A nanobody against a DUF86 domain-containing protein from Fusobacteriaceae

The starting design was a nanobody of 117 residues, set against a largely helical patch of a DUF86 domain-containing protein from Fusobacteriaceae.

Target sequence: MSPNIANDLLYILSILESIGKLSEYTKGYSDAEEFFEVVNQMPFNASLSLLVNIGEASGKMSKELREKHVNIPWKTMKNFRNRVAYDYVNLNIFIISDVIKDKLPSILENLEDIVSVELNNKKFILEEYQDAYRQQVL

Starting nanobody: QVQLQESGGGLVQAGGSLRLSCKASGIISSINSMTWYRQAPGKERELVALITRTGITDTVDSVKGRFTISRDNVQNTVYLEMNNLKPEDTAVYYCNALEVRRGRRYWGQGTQVTVSS

Computed backbone of the complex, before any changes:
């Protein structure tokens, strides 16, 4: 197994976890302004941190994996970090809401497809995946 | 929490066709892919075909052009259309579901396919 492929699994799991948390935090809020104000902006600020993590993990993905799975918007995801960091003072809560509600669900499904394909092709090893999953989720 | 029920196996002459079904029930919303495996006597279980939630399919080289995997999302059923069957396709066929987030696989009981020459 290539070291880059083993790292890719961990980066994908980190992204999946971040998307899952974002979905949980925004569940039940249809209005971006309502979500922004809840609990002194704590869930909103946590959401920004999760978007940064998605961007960072996406940027660390191997070229091999990215070129094989071109249906994933790797460049757009990588830029989540820059969007949050650069635009913090002029943050547009509606753009953040659109990313979370409109873009991330499709990205999540496509990333899970990558894991399924690469597990069945034995590029990802199920035992290593299960060990990584327990460490990050439990 | 996920149960899989295979059906459609049986005895068929070489060159014949069968359609296997795998009906999924329970808490299936988190299932990312459904896969058919087969195991011949004395051999290891081997992958035959897969279909993902987004509709990506693949089949192993030895059955390409003869087997087709498909899905009915209303019935929560995955099918394996097996055409031009050969004696070497004789095996117990198992349906498998993969839940990526939990790293968990679910297996059906298996259905026997026997191809006579």
């Amino acid at each position: 197994m290539s070291p880059n492929i083993a790292n890719d699994l961990l980066y994908i799991l980190s992204i999946l976890e971040s998307i899952g948390k974002l979905s949980e935090y925004t569940k039940g809020y249809s209005d971006a302004e309502e979500f922004f104000e809840v609990v002194n902006q704590m869930p909103f600020n946590a959401s920004l941190s999760l978007l940064v993590n998605i961007g960072e993990a996406s940027g660390k993905m191997s070229k091999e994996l990215r070129e094989k799975h071109v249906n994933i918007p790797w460049k757009t995801m990588k830029n989540f970090r820059n969007r949050v960091a650069y635009d913090y003072v002029n943050l547009n809560i509606f753009i953040i809401s659109d990313v979370i509600k409109d873009k991330l669900p499709s990205i999540l499904e496509n990333l899970e497809d990558i894991v399924s394909v690469e597990l069945n092709n034995k590029k990802f090893i199920l035992e290593e995946y299960q060990d990584a999953y327990r460490q990050q989720v439990l | 929490q996920v149960q899989l029920q295979e059906s459609g196996g049986g005895l068929v002459q070489a060159g014949g066709s069968l359609r296997l079904s795998c009906k999924a029930s329970g808490i299936i919303s988190s299932i990312n892919s459904m896969t058919w495996y087969r195991q011949a006597p004395g051999k290891e279980r081997e992958l035959v075909a897969l279909i993902t939630r987004t509709g990506i399919t693949d089949t192993v080289d030895s059955v390409k052009g003869r087997f087709t995997i498909s899905r009915d999302n209303v019935q929560n059923t995955v099918y394996l259309e097996m055409n031009n069957l050969k004696p070497e396709d004789t095996a117990v066929y198992y349906c498998n579901a993969l839940e990526v987030r939990r790293g968990r696989r679910y297996w059906g009981q298996g259905t026997q396919v026997t191809v006579s020459s």

Residues are numbered sequentially along each chain rather than by an antibody convention. The binder's Asn32, in CDR1, hydrogen-bonded to the target's Glu112, while Thr52 and Thr54 of CDR2 bonded to Asp113. Framework residues Tyr37 and Leu47 met the target's Asn120. From CDR3, Leu98 and Val100 lay against the same helix, Arg101 formed a salt bridge with Glu112, and the loop's backbone bonded to the target's Tyr129, Gln130 and Tyr133. Every structure and effect on binding described here was computed by a predictive model, not measured.

The first mutant, N32Q, lengthened the binder residue that bonded to the target's Glu112. As I read the prediction, it was a loss for binding. The model could no longer place the nanobody with confidence, so the cause was uncertain, although the extra methylene may have carried the amide past its partner.

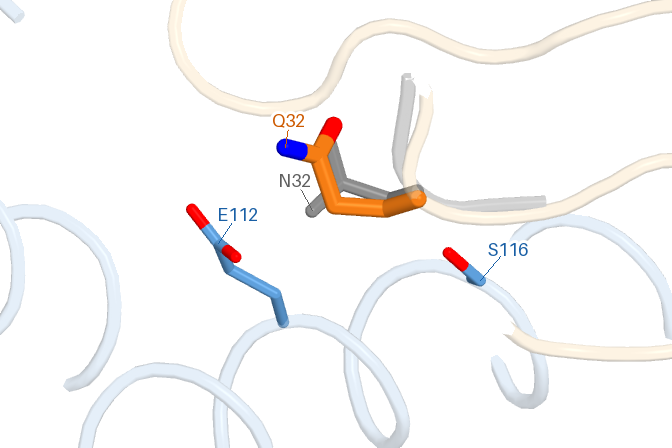
The N32Q swap near Glu112 and Ser116, with the old side chain in gray, the new one in orange and target residues in blue. In every panel, a dashed line is a polar contact in that particular model; the text goes by what most predictions agree on, which may be fewer bonds.

S33G removed a CDR1 side chain that only grazed the target's Ser116 and Asn120. Carrying it, the binder was predicted to attach less firmly, and again no reliable pose emerged. Glycine lacks a hydroxyl and loosens the backbone, either of which could have mattered.

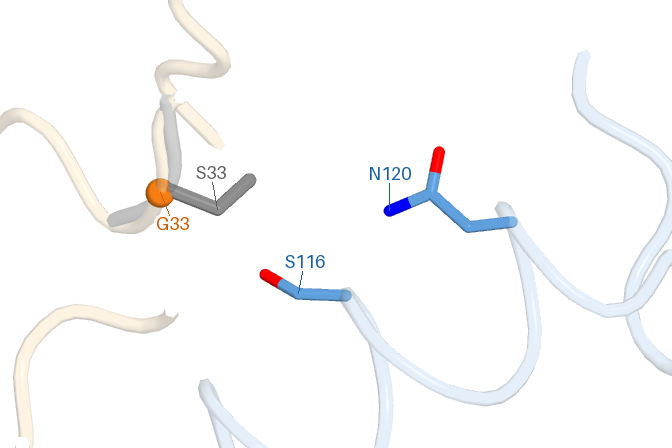
The S33G variant laid onto the earlier design's pose, beside target residues Ser116 and Asn120.

L98I changed the branching of a CDR3 residue that rested on the target's Ser116. In the model, the swap favored complex formation, and this mutant became the best design so far. Ile98 kept Ser116 and also reached Leu119, while packing against Asn120 passed from the binder's Leu47 to its Thr35. The new shape probably suited the helix by bringing one hydrophobic side chain against another.

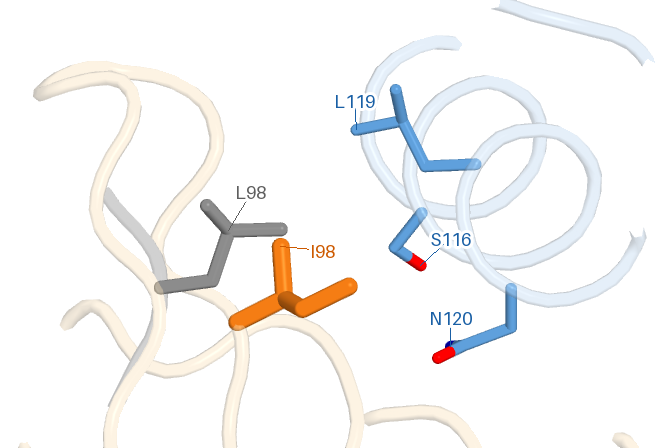
The L98I swap with target residues Ser116, Leu119 and Asn120.

R53K replaced a CDR2 arginine that lay against the target's Glu109 and formed a salt bridge with it. Given this swap, the model expected essentially unaltered binding, and arginine was retained. Lys53 lost Glu109 and merely brushed Asp113. Keeping a positive charge near this acidic surface may have been enough.

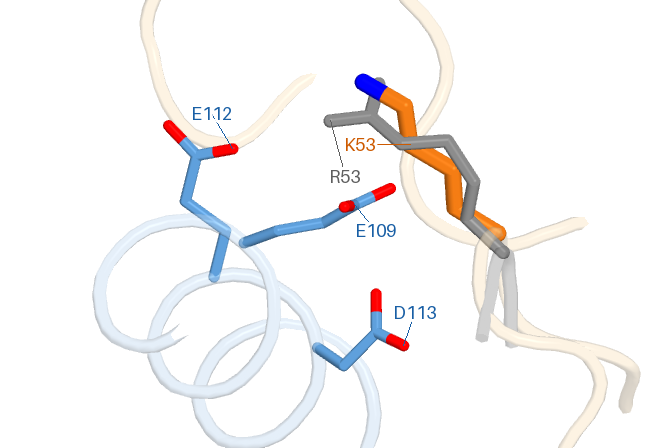
The R53K swap with target residues Glu109, Glu112 and Asp113.

V100I enlarged a CDR3 residue that nestled among the target's Glu112, Val115, Ser116 and Tyr129 and bonded to Tyr129 through its backbone. To my reading, the prediction showed a large loss for binding. No dependable pose was found, which suggested that the site had little room for an added methyl group.

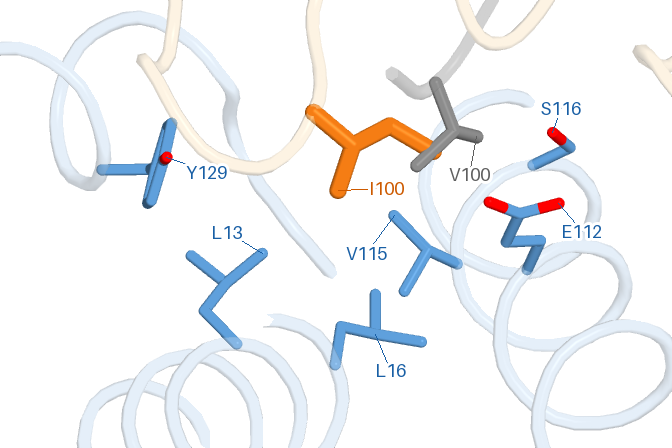
The V100I swap amid target residues including Leu16, Glu112, Val115, Ser116 and Tyr129.

R105L exchanged a CDR3 arginine, hydrogen-bonded to the target's Asn120, for a hydrophobic residue. With it, the binder was expected to attach far more firmly, and the swap joined L98I in the best design so far. Leu105 settled against the target's Leu126 and Tyr129, and the binder's Leu47 and Leu50 now rested on Asn120. Covering that nonpolar patch was apparently worth more than a hydrogen bond from a long, flexible side chain.

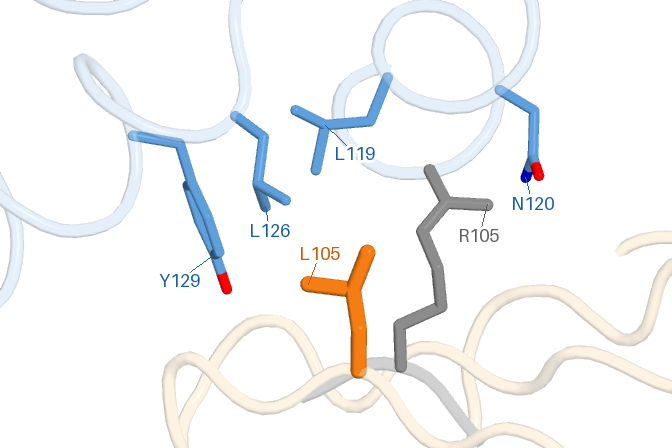
The R105L swap with target residues Leu119, Asn120, Leu126 and Tyr129.

E99V removed a charge from CDR3, at a position that scarcely met the target's Tyr129. The swap was predicted to disfavor complex formation. Val99 was just as marginal a contact, but the binder's Arg53 lost a hydrogen bond to the backbone of Glu109. The local contacts did not explain the result.

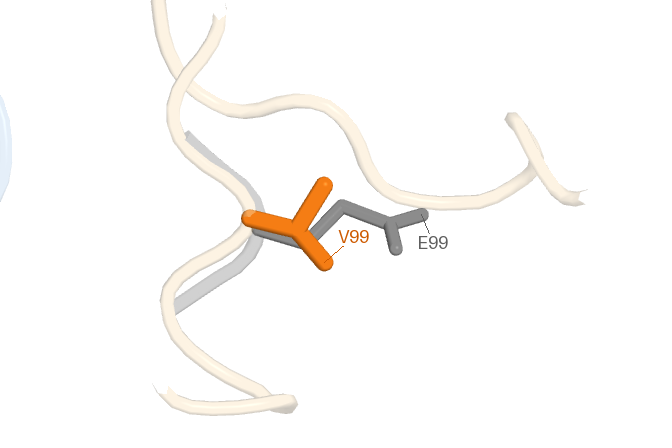
The E99V swap, with no target residue close enough to be drawn.

V100L returned to the binder valine, which now packed against the target's Glu112, Val115 and Ser116. Given leucine there, the model expected diminished binding. Leu100 kept the backbone bond to Tyr129 but traded packing on Ser116 for packing on Tyr129. Elsewhere, the binder's Leu50 and Thr54 gained contact with Val117 and Asp113, whereas Asn32 lost its hold on Glu112 and Asp113, and Arg53 its bond to the Glu109 backbone. The larger side chain seemed to fit only by shifting the other loops.

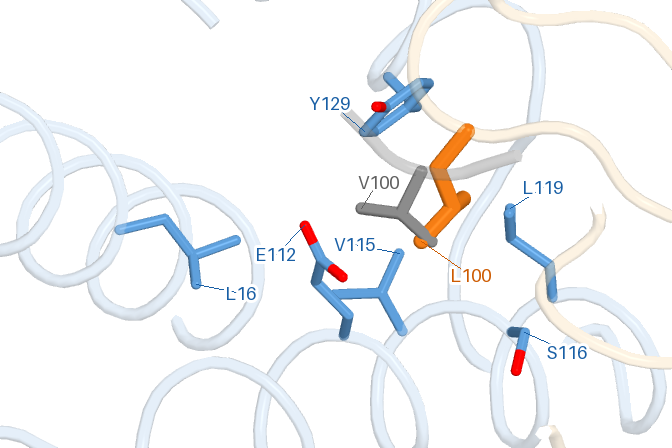
The V100L swap amid target residues including Glu112, Val115, Ser116, Leu119 and Tyr129.

I56V shortened a CDR2 residue in glancing contact with the target's Asn71. I took the computed result as a loss for binding. Val56 had no consistent partner, and the binder's Leu50 came away from Asn120, so the isoleucine may have helped to support its own loop.

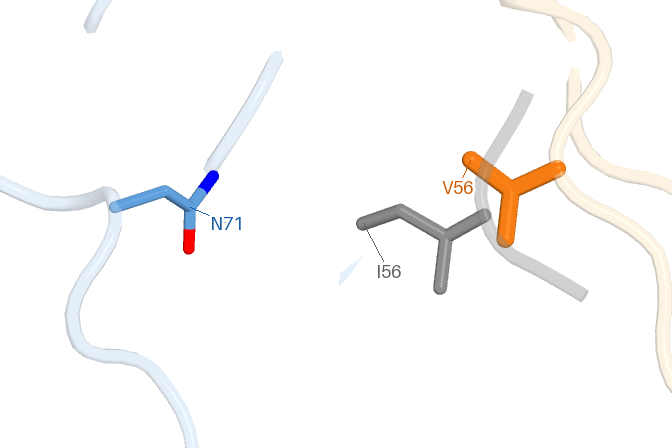
The I56V swap beside target residue Asn71.

D58G stripped the side chain from a CDR2 position that only just reached the target's Asn121. The resulting binder was predicted to hold less firmly. Gly58 made no lasting contact. Although the binder's Thr54 gained packing on Asp113, Asn32 lost its bond to that residue, and Ser33 and Leu47 both left Asn120. Added backbone flexibility may have unsettled the wider interface.

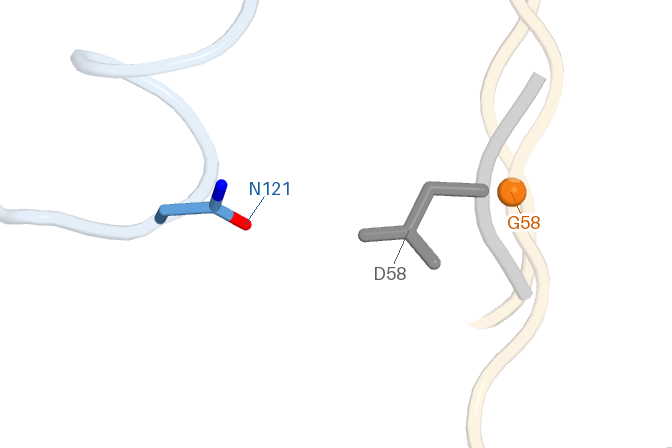
The D58G swap beside target residue Asn121.

N32Y put an aromatic ring in place of the binder asparagine, which by now lay against the target's Glu112 and Asp113 and bonded to the latter. According to the model, this strongly disfavored complex formation, and no pose could be trusted. Together with the glutamine mutant, it suggested that only a short side chain fitted beside these carboxylates.

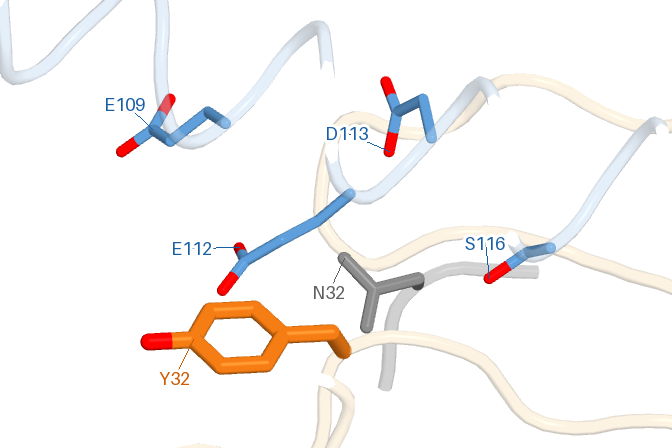
The N32Y swap with target residues Glu109, Glu112, Asp113 and Ser116.

V100F introduced a ring where the binder's valine sat against the target's Glu112, Val115 and Ser116. The model expected greatly diminished binding and gave no credible pose. All three larger residues had thus fared worse than valine, consistent with a tight site, although leucine, branching farther from the backbone, had been the least disruptive.

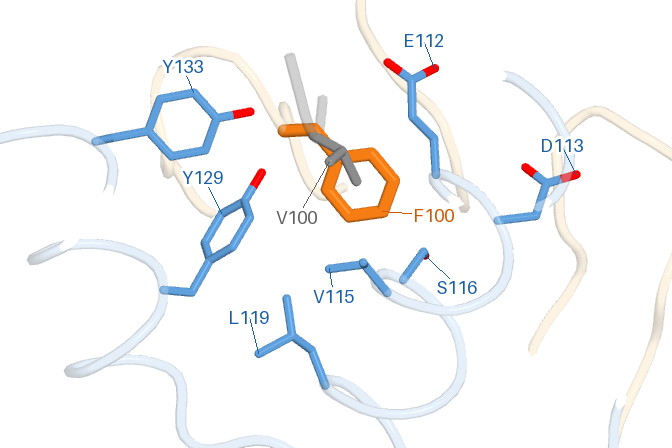
The V100F swap amid target residues including Glu112, Val115, Ser116, Tyr129 and Tyr133.

T54S removed a methyl group from a CDR2 residue that bonded to the target's Asp113 through both side chain and backbone. As I saw it, the predicted effect was a loss for binding. Ser54 kept these bonds, and the binder's Ser33 gained one to Ser116. However, Thr52 lost its bond to Asp113, and Arg53 lost both its salt bridge there and its bond to the Glu109 backbone. The methyl probably helped keep the neighboring residues aligned.

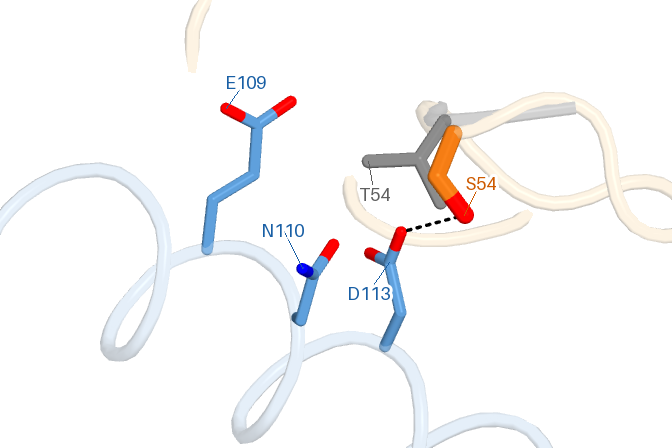
The T54S swap with target residues Glu109, Asn110 and Asp113.

T35S made the same change in CDR1, where the threonine both packed against and bonded to the target's Asn120. Carrying it, the binder was expected to attach about as firmly, and threonine stayed. Ser35 kept the hydrogen bond without the packing, suggesting that the hydroxyl was the useful part. The binder's Thr54 gained packing on Asp113, while Arg53 lost the same links as in T54S, so their loss alone could not readily explain that mutant.

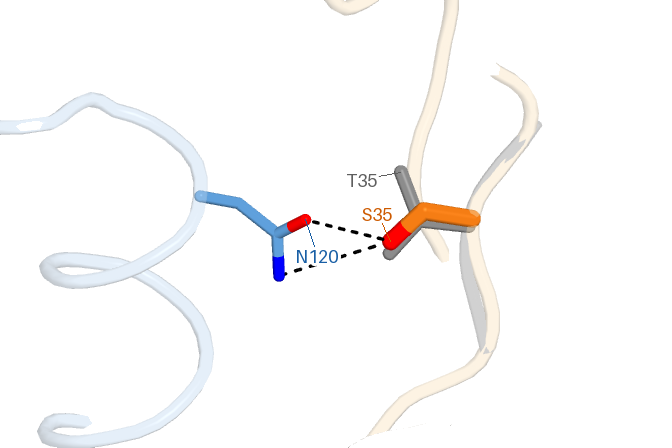
The T35S swap beside target residue Asn120.

D58E lengthened the binder aspartate that lay at the limit of contact with the target's Asn121. The swap was predicted to favor complex formation and was carried forward. Glu58 formed a salt bridge with Lys68 and a hydrogen bond with Asn121, and the binder's Leu50 gained packing on Val117. The extra methylene evidently brought the carboxylate within reach of partners that neither aspartate nor glycine could engage.

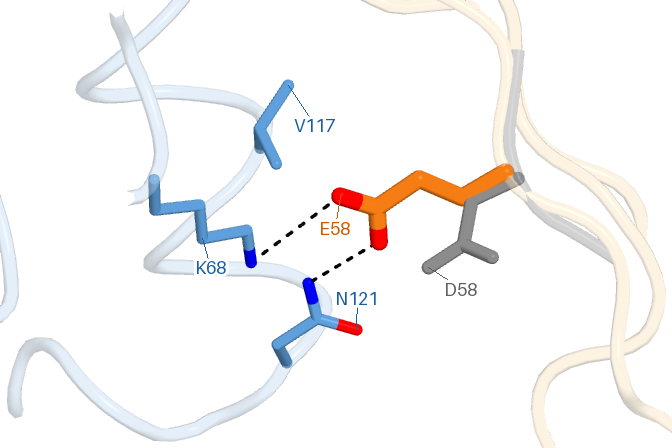
The D58E swap with target residues Lys68, Val117 and Asn121.

The best design overall combined L98I, R105L and D58E. Its interface was modelled with confidence, and it was predicted to bind far better than the starting nanobody.

Final nanobody: QVQLQESGGGLVQAGGSLRLSCKASGIISSINSMTWYRQAPGKERELVALITRTGITETVDSVKGRFTISRDNVQNTVYLEMNNLKPEDTAVYYCNAIEVRRGRLYWGQGTQVTVSS

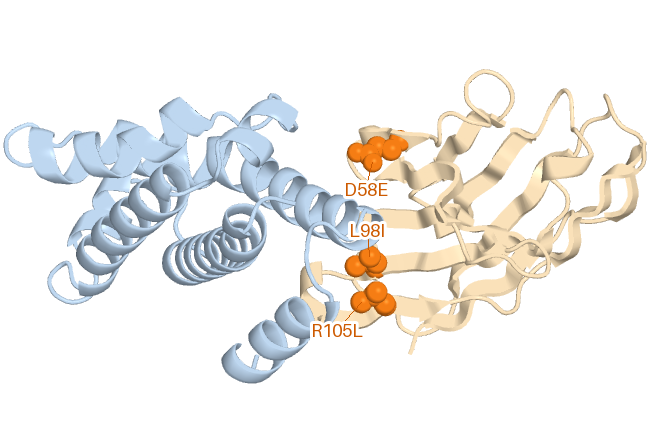
The final complex, with the target in pale blue, the binder in pale orange and the side chains that differ from the start as orange spheres.

Taken together, the predictions favored a binder with polar groups at both ends of the target helix running from Glu109 to Asn121 and closely fitted hydrophobic residues along its flank. The acidic end, around Glu112 and Asp113, was served by the binder's short Asn32, by Thr52 and Thr54, and by positive charges at 53 and 101, with lysine an acceptable substitute at 53. The target's Asn120 took hydrogen bonds from the binder's Ser33, Tyr37 and either threonine or serine at 35. Nearby, Lys68 and Asn121 called for an acid as long as glutamate at binder position 58.

On the flank, the model preferred the binder's Ile98 against Ser116 and Leu119, Leu105 against Leu126, and the compact Val100 against Val115, with the CDR3 backbone bonding to Tyr129 and Tyr133. It disfavored added bulk at binder positions 32 and 100, glycine at 33 or 58, trimming Thr54 or Ile56, and valine in place of Glu99, even though several of these positions made little direct contact with the target.